# Reading a nanobody interface with a DUF4625 protein

The target, a DUF4625 domain-containing protein from Saprospirales (possibly one domain of it): MFTIAACHDHNHEDDTTAPAATIHTPTENESVSGEVHIEITVTDESLHEMEVKVTKDSDGSTLYEDTPSVHDKTEYDFHEHFTPVLTEETPVTLTVTVSDHSDHTTTKTVKFKVKP

The starting binder, a 117-residue nanobody: EVQLVESGGGLVQPGGSLRLSCVGSGRIDSINFVGWYRQAPGQEPEFLARIFGKGKKSYADSVKGRFTISRDLAKSTVYLQMDYLKPEDTAVYYCNAYQRREFYDAWGQGTQVTVSS

The two are predicted to dock like this:
């Protein structure tokens, strides 16, 4: 009788943990005038990659994108701002993707609006 | 460390107004922004308004036009002026301060607002 012994560690949630990501601003359903401020904290035992992206809800087009260097850090504070070129109040989505060296990925999203 | 204390809550009739205060003490010179949130029983906290260190303000769509955030730097106080209050505004109101250099959110204890006839 053959038994696959691969799954014992999958029952231990605390053996490895996915990165933690907190979006401090913007906040869900916020209406922002002009300049958008982004404040994010990420933590992990060993961070690998991070992507910060703001897209229009209407067509998915990118208004802002950044891939800061987080390789091997245990914590990282992302703080940036940008002013999108828009002609009307626009629903947008902030998407934060962060990974560690154990192939865990965390994705957080915030939907908000930007007024020109 | 920053400590925040909210005040100004109470019972008010629909259509009325209240002004909440959030007084900060401690290491307040490093605060990047202050926000107001509210929470009704059994619900997640809801963002209401934010003011940044340089004075830029933003609001949730649900309260835009009725709530106004402001501050008095000499008193280390942030205010939330709430006008045209409705029964659905009934909640505990919290202020929050974010300090980037501390990777830290500070929260007040909350102040109850009840809108009822």
């Amino acid at each position: 009788m053959f038994t696959i012994a691969a799954c014992h560690d999958h029952n231990h949630e605390d053996d490895t943990t996915a990165p933690a990501a907190t979006i401090h601003t913007p906040t869900e359903n916020e209406s922002v005038s002009g300049e958008v401020h982004i404040e994010i904290t990420v933590t992990d035992e060993s961070l690998h990659e991070m992507e910060v992206k703001v897209t229009k809800d209407s067509d998915g087009s990118t208004l802002y994108e950044d891939t800061p260097s987080v390789h091997d850090k245990t914590e990282y504070d992302f703080h940036e701002h940008f002013t999108p070129v828009l002609t009307e109040e626009t629903p947008v989505t902030l998407t934060v993707t962060v990974s560690d060296h154990s192939d865990h990925t965390t994705t957080k999203t915030v939907k908000f609006k930007v007024k020109p | 460390e920053v400590q925040l204390v909210e005040s100004g809550g109470g019972l008010v009739q629909p259509g009325g107004s209240l002004r909440l205060s959030c007084v900060g003490s401690g290491r307040i010179d490093s605060i990047n922004f202050v926000g107001w949130y509210r929470q009704a029983p059994g619900q997640e906290p809801e963002f209401l308004a934010r003011i940044f260190g340089k004075g830029k303000k933003s609001y949730a769509d649900s309260v835009k036009g009725r709530f106004t955030i402001s501050r008095d730097l000499a008193k280390s106080t942030v205010y939330l002026q709430m006008d045209y209050l409705k029964p659905e505004d009934t909640a505990v109101y919290y202020c929050n301060a974010y300090q980037r250099r501390e990777f830290y959110d500070a929260w007040g204890q909350g102040t109850q607002v009840t809108v009822s006839s």

The target site spans strand residues, including His24, Thr25, Glu30, His37, Glu39, Thr41, Glu75 and Asp77, and loop residues such as Thr27 and Glu35. Nanobody numbering is sequential along the chain.

All structures and outcomes here come from computed comparisons, and none is measured. Each design is made from, and compared with, the best so far, called the parent.

## CDR2 and its surroundings

Problem: What does p.Arg50Lys/p.Gly53Lys/p.Lys56Gln do in CDR2?

Solution: The modelled interface improves, and this becomes the parent. Lys50 keeps arginine's hydrogen bonds to target Thr25 and Thr27 and its salt bridge to Glu30, but loses the bond to the His24 backbone. Gln56 retains the bonds to the target's Ser33 and Glu35 backbone and adds one to His37. Position 53 makes no steady contact either way. The credit cannot be divided.

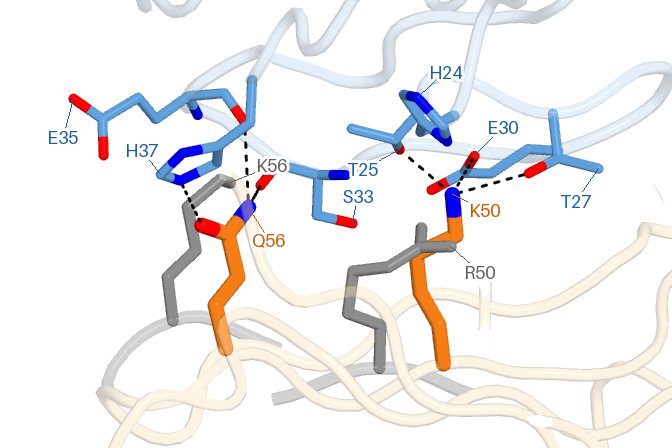
Substitutions p.Arg50Lys/p.Lys56Gln near target Thr25, Thr27, Glu30 and His37, with old side chains gray, new ones orange and target residues blue. Dashes in these pictures mark polar contacts in a single prediction; only those that persist from model to model count as bonds in the text.

Problem: How does p.Gln56Asn, a shorter amide, compare?

Solution: It is predicted to bind worse. Asparagine loses glutamine's hydrogen bonds and only grazes target His37, probably for lack of reach.

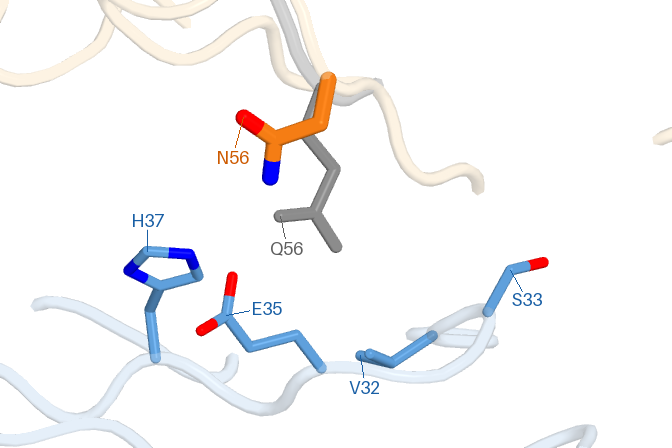
Substitution p.Gln56Asn beside target Ser33, Glu35 and His37.

Problem: What follows from p.Phe33Trp/p.Ser58Arg/p.Arg100Phe, one substitution in each CDR?

Solution: The modelled interface deteriorates sharply, with no reliable placement of the binder. In the parent, Phe33 rests against target His24 and Thr25, Ser58 hydrogen-bonds to Glu30, and Arg100 pairs with Glu39. Added bulk or the lost charge could be responsible.

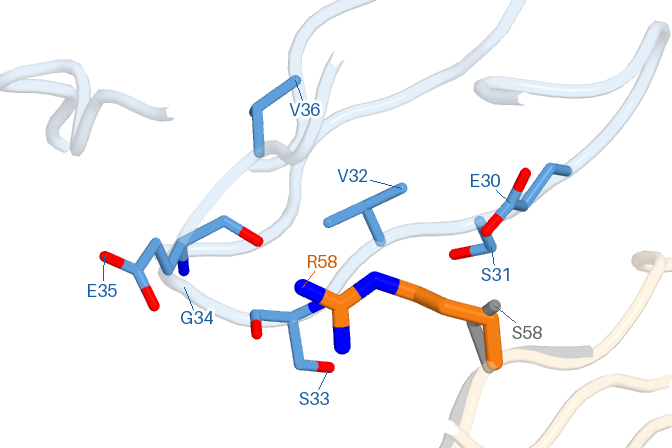
Substitution p.Ser58Arg, overlaid on the parent's pose, near target Glu30, Ser31 and Val32.

Problem: What happens with p.Lys50Tyr?

Solution: Predicted binding is far worse, and the pose is uncertain. A neutral ring cannot reproduce lysine's salt bridge to target Glu30 and may fit poorly beside Thr25 and Thr27.

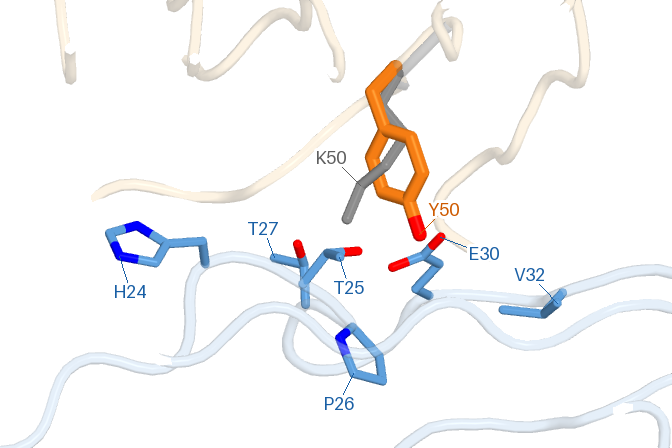
Substitution p.Lys50Tyr, overlaid on the parent's pose, near target Thr25, Thr27 and Glu30.

Problem: What is the effect of p.Phe52Ile in CDR2?

Solution: The modelled interface deteriorates. Phenylalanine lies against target Thr25 and His37, while isoleucine meets only His37. The broader ring seems to cover this surface better.

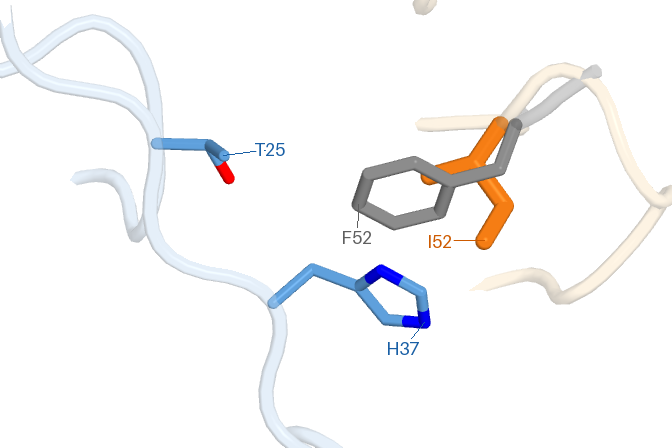
Substitution p.Phe52Ile near target Thr25 and His37.

## Around the target's histidines

Problem: How does p.Phe33Tyr/p.Tyr104Ser/p.Asp105Ser fare across CDR1 and CDR3?

Solution: It is predicted to bind far worse. Tyr33 stays against target Thr25 but trades packing with His24 for a bond to its backbone. Ser105 loses aspartate's hydrogen bond to His24, and position 104 has no steady contact before or after. The changes around His24 may matter, though no substitution is isolated.

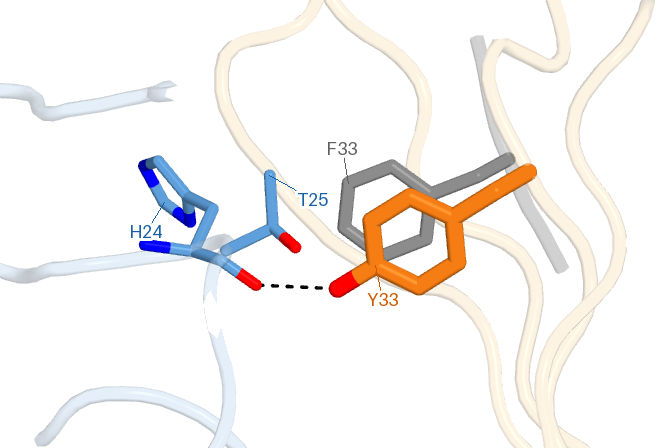
Substitution p.Phe33Tyr beside target His24 and Thr25.

Problem: What does an acid do in CDR2, with p.Gln56Asp?

Solution: Predicted binding is worse. Aspartate still hydrogen-bonds to target His37 but loses the backbone bonds and brings negative charge near Glu35. As with asparagine, shortness is a likely cause, perhaps compounded by repulsion.

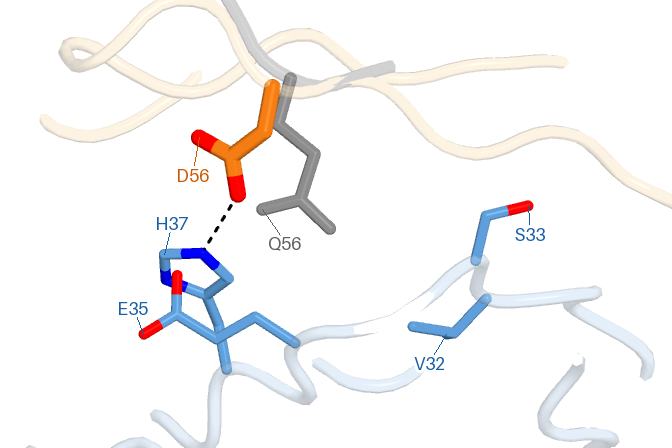
Substitution p.Gln56Asp beside target Ser33, Glu35 and His37.

Problem: What comes of p.Tyr98Leu in CDR3?

Solution: The modelled interface deteriorates greatly. Tyrosine spans target His24 and Glu39, whereas leucine reaches only His24. Binder Asn32 gains a hydrogen bond to Glu39, apparently too little to replace the ring.

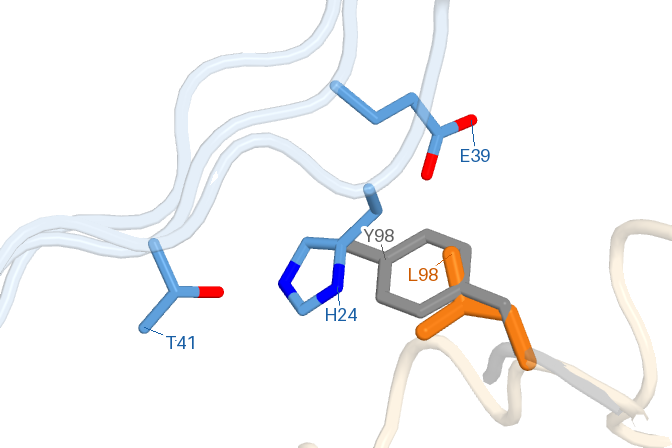
Substitution p.Tyr98Leu near target His24, Glu39 and Thr41.

Problem: What does p.Asn32Tyr do in CDR1?

Solution: This design is predicted to bind better and becomes the parent. Asparagine has no steady target contact, while tyrosine hydrogen-bonds to target His37 and lies against Glu39. Its long, hydroxyl-tipped ring appears to bridge a gap.

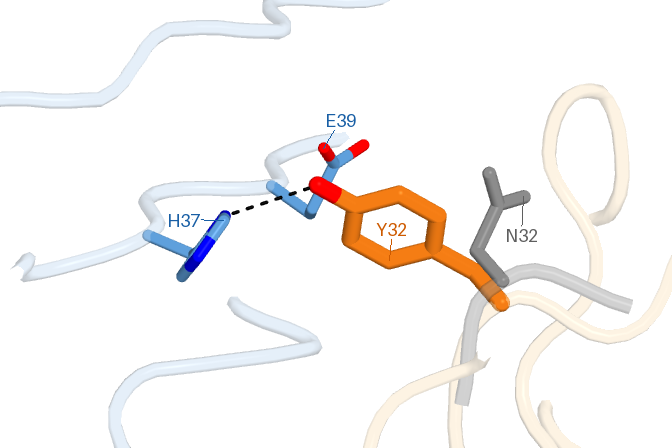
Substitution p.Asn32Tyr near target His37 and Glu39.

Problem: How does p.Lys57Thr in CDR2 compare?

Solution: The modelled interface is essentially unchanged, and the parent stays. Neither side chain engages the target steadily, which probably explains the tolerance.

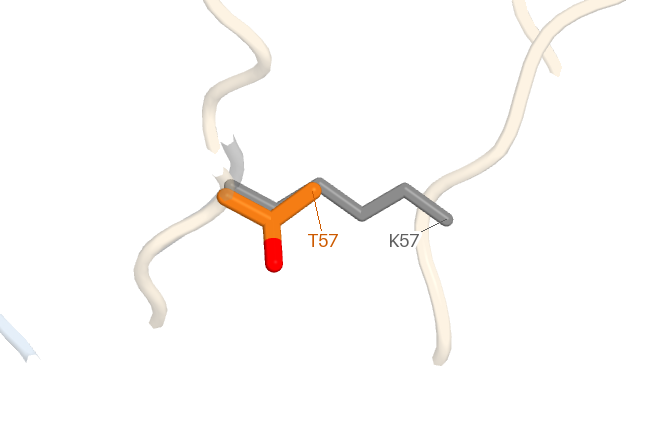
Substitution p.Lys57Thr, with no target residue close enough to draw.

Problem: What does p.Phe52Ile do now that binder Tyr32 is present?

Solution: Here it is predicted to bind far worse. Isoleucine again keeps target His37 and loses Thr25, while binder Ser58 gains contact with target Val32. The contacts do not explain the larger penalty.

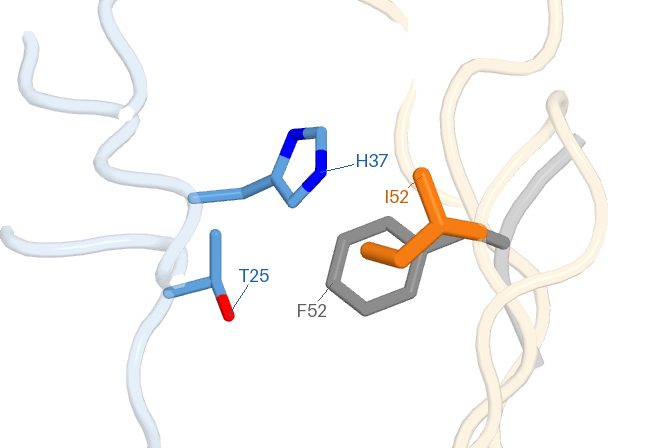
Substitution p.Phe52Ile beside target Thr25 and His37.

Problem: What happens with p.Tyr32Asp?

Solution: The modelled interface deteriorates. Aspartate loses tyrosine's contacts with target His37 and Glu39, and binder Tyr98 loses a hydrogen bond to Glu39. Like the original asparagine, it is probably too short.

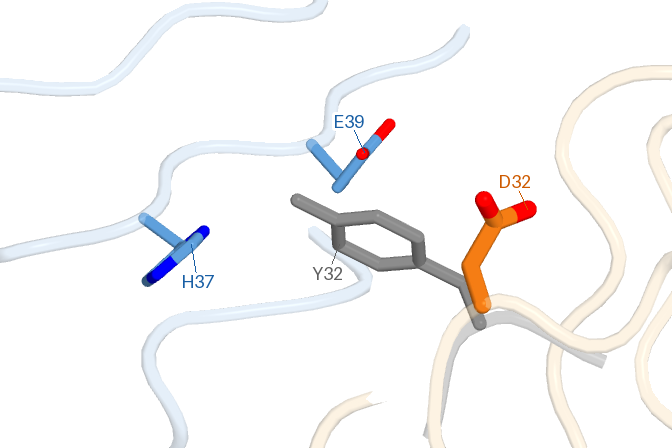
Substitution p.Tyr32Asp near target His37 and Glu39.

## CDR3 and the neighbouring loops

Problem: What is the effect of shortening an acid with p.Glu102Asp?

Solution: Predicted binding stays about level, so the parent is kept. Glutamate only brushes target His24 and Thr41, and aspartate makes no steady contact, so there seems little to lose.

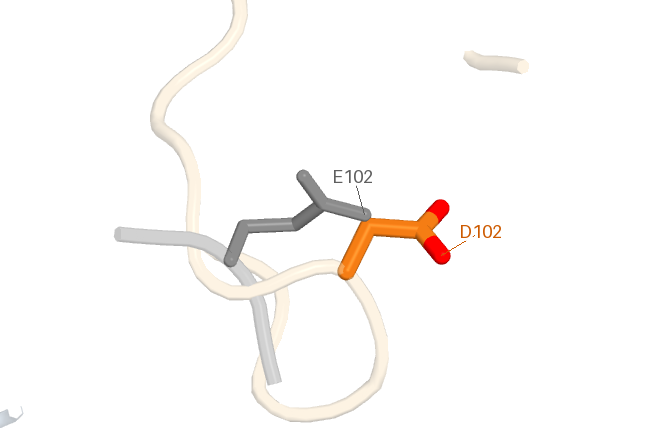
Substitution p.Glu102Asp, with no target residue close enough to draw.

Problem: How does p.Tyr98Glu fare?

Solution: The modelled interface deteriorates severely, leaving no dependable pose. The parent's tyrosine contacts target His24 and Glu39 and hydrogen-bonds to the latter. Losing the ring probably hurts, as with leucine, and Glu39 may also repel the new acid.

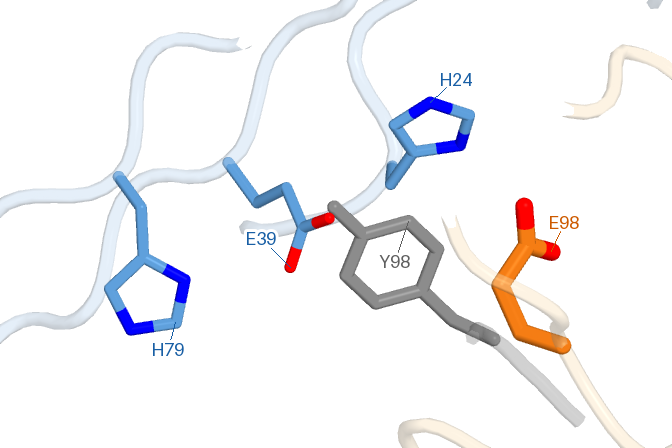
Substitution p.Tyr98Glu near target His24, Glu39 and His79.

Problem: What follows from p.Lys50Arg/p.Ser58Thr/p.Glu102Pro?

Solution: The design is predicted to bind worse. Arg50 keeps lysine's hydrogen bonds and salt bridge but no longer lies against target Glu30. Thr58 preserves serine's bond to Glu30 and adds contact with Val32, while Pro102 has no steady partner. Proline may constrain CDR3, but these contacts identify no clear cause.

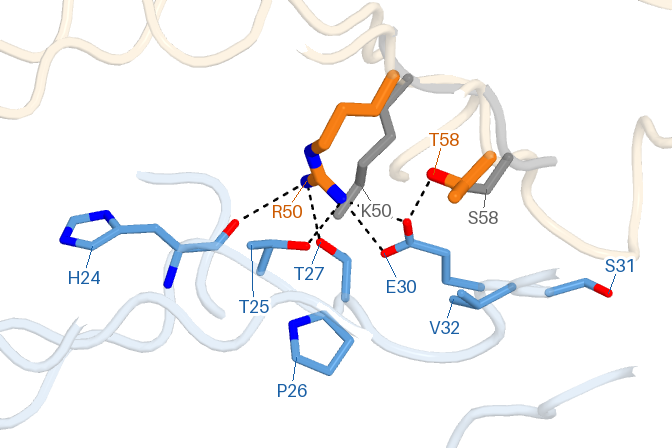
Substitutions p.Lys50Arg/p.Ser58Thr near target Thr25, Thr27, Glu30 and Val32.

Problem: What does lengthening an acid do, with p.Asp105Glu?

Solution: The modelled interface improves, making this the parent. Aspartate has only marginal contact with target His24 by now, whereas glutamate hydrogen-bonds to it. Binder Tyr104 also gains packing with His24 and hydrogen bonds to target Glu75 and Asp77. The extra reach may help seat the loop.

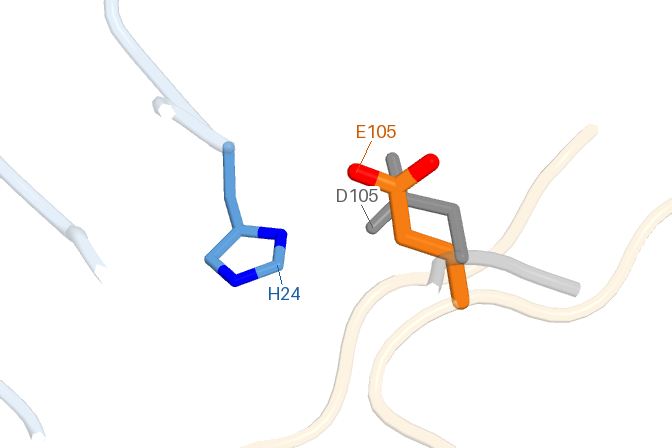
Substitution p.Asp105Glu beside target His24.

Problem: How does p.Lys50Arg/p.Gln56Ser/p.Tyr104Glu compare?

Solution: Predicted binding is far worse, and the binder cannot be placed reliably. Serine lacks Gln56's reach, and Glu104 would put an acid where tyrosine meets target Glu75 and Asp77. Either could contribute. Arg50 has a defined pose in earlier designs, so it is unlikely to be the sole cause.

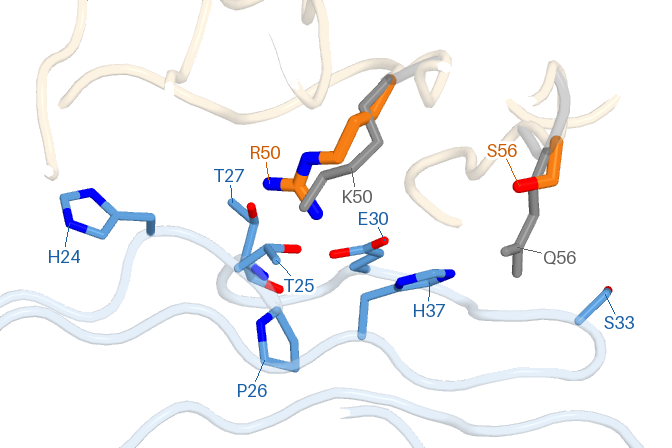
Substitutions p.Lys50Arg/p.Gln56Ser, overlaid on the parent's pose, near target Thr25, Glu30, Ser33 and His37.

Problem: What comes of p.Tyr104Thr?

Solution: The modelled interface deteriorates steeply. Tyrosine rests against target His24, Thr41 and Asp77 and hydrogen-bonds to Glu75 and Asp77. Threonine holds none of these contacts, suggesting that a hydroxyl needs the ring to carry it there.

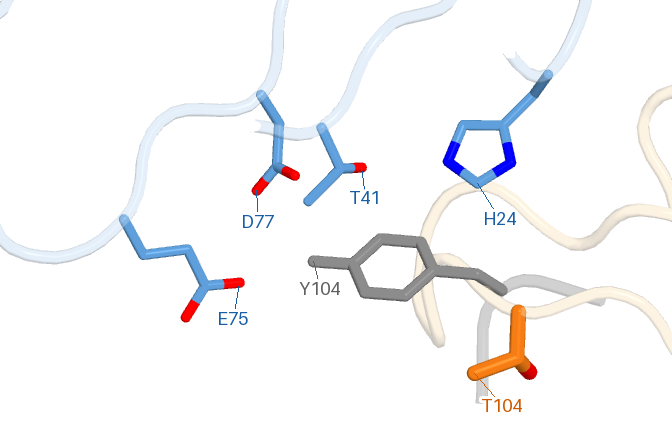
Substitution p.Tyr104Thr near target His24, Thr41, Glu75 and Asp77.

Problem: What does p.Phe33Leu do in CDR1?

Solution: It is predicted to bind worse. Leucine keeps target Thr25 but loses His24, and binder Tyr37 loses contact with target Thr27. A flat ring appears to fit better.

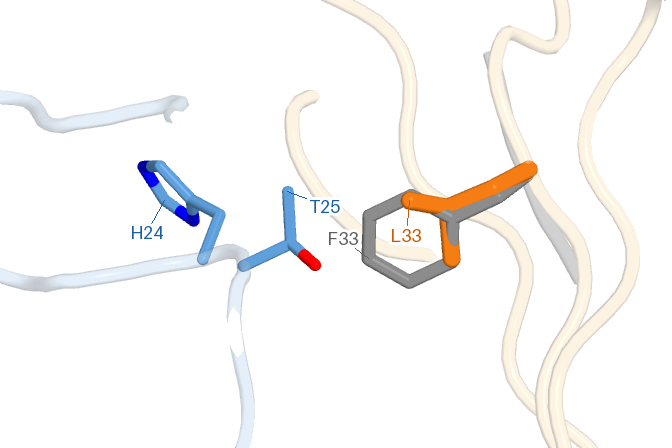
Substitution p.Phe33Leu beside target His24 and Thr25.

## The whole interface

The best design carries p.Asn32Tyr/p.Arg50Lys/p.Gly53Lys/p.Lys56Gln/p.Asp105Glu. It has a confidently modelled interface and is predicted to bind far better than the start.

Its sequence: EVQLVESGGGLVQPGGSLRLSCVGSGRIDSIYFVGWYRQAPGQEPEFLAKIFKKGQKSYADSVKGRFTISRDLAKSTVYLQMDYLKPEDTAVYYCNAYQRREFYEAWGQGTQVTVSS

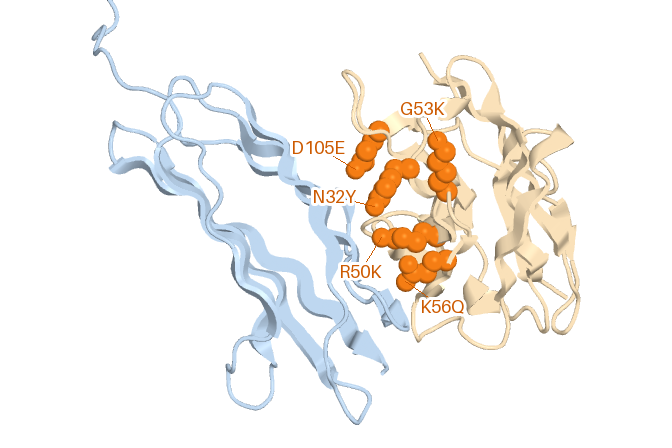
The final complex, with the target pale blue, the binder pale orange and side chains that differ from the start as orange spheres.

The predictions favor aromatic rings over this target's strands: binder Phe33 against His24 and Thr25, Phe52 against His37, Tyr32 and Tyr98 beside Glu39, and Tyr104 reaching Glu75 and Asp77. They also favor polar side chains with enough length: binder Lys50 for target Thr25, Thr27 and Glu30, Gln56 for His37 and the nearby backbone, and Glu105 for His24. Binder Ser58 and Arg100 pair with target Glu30 and Glu39 respectively, though neither is tested alone.

Binder positions 57 and 102 tolerate the single substitutions tried. The predictions argue against replacing the contacting rings with smaller side chains, shortening position 56, putting tyrosine at position 50, or placing acids beside target Glu35 and Glu39.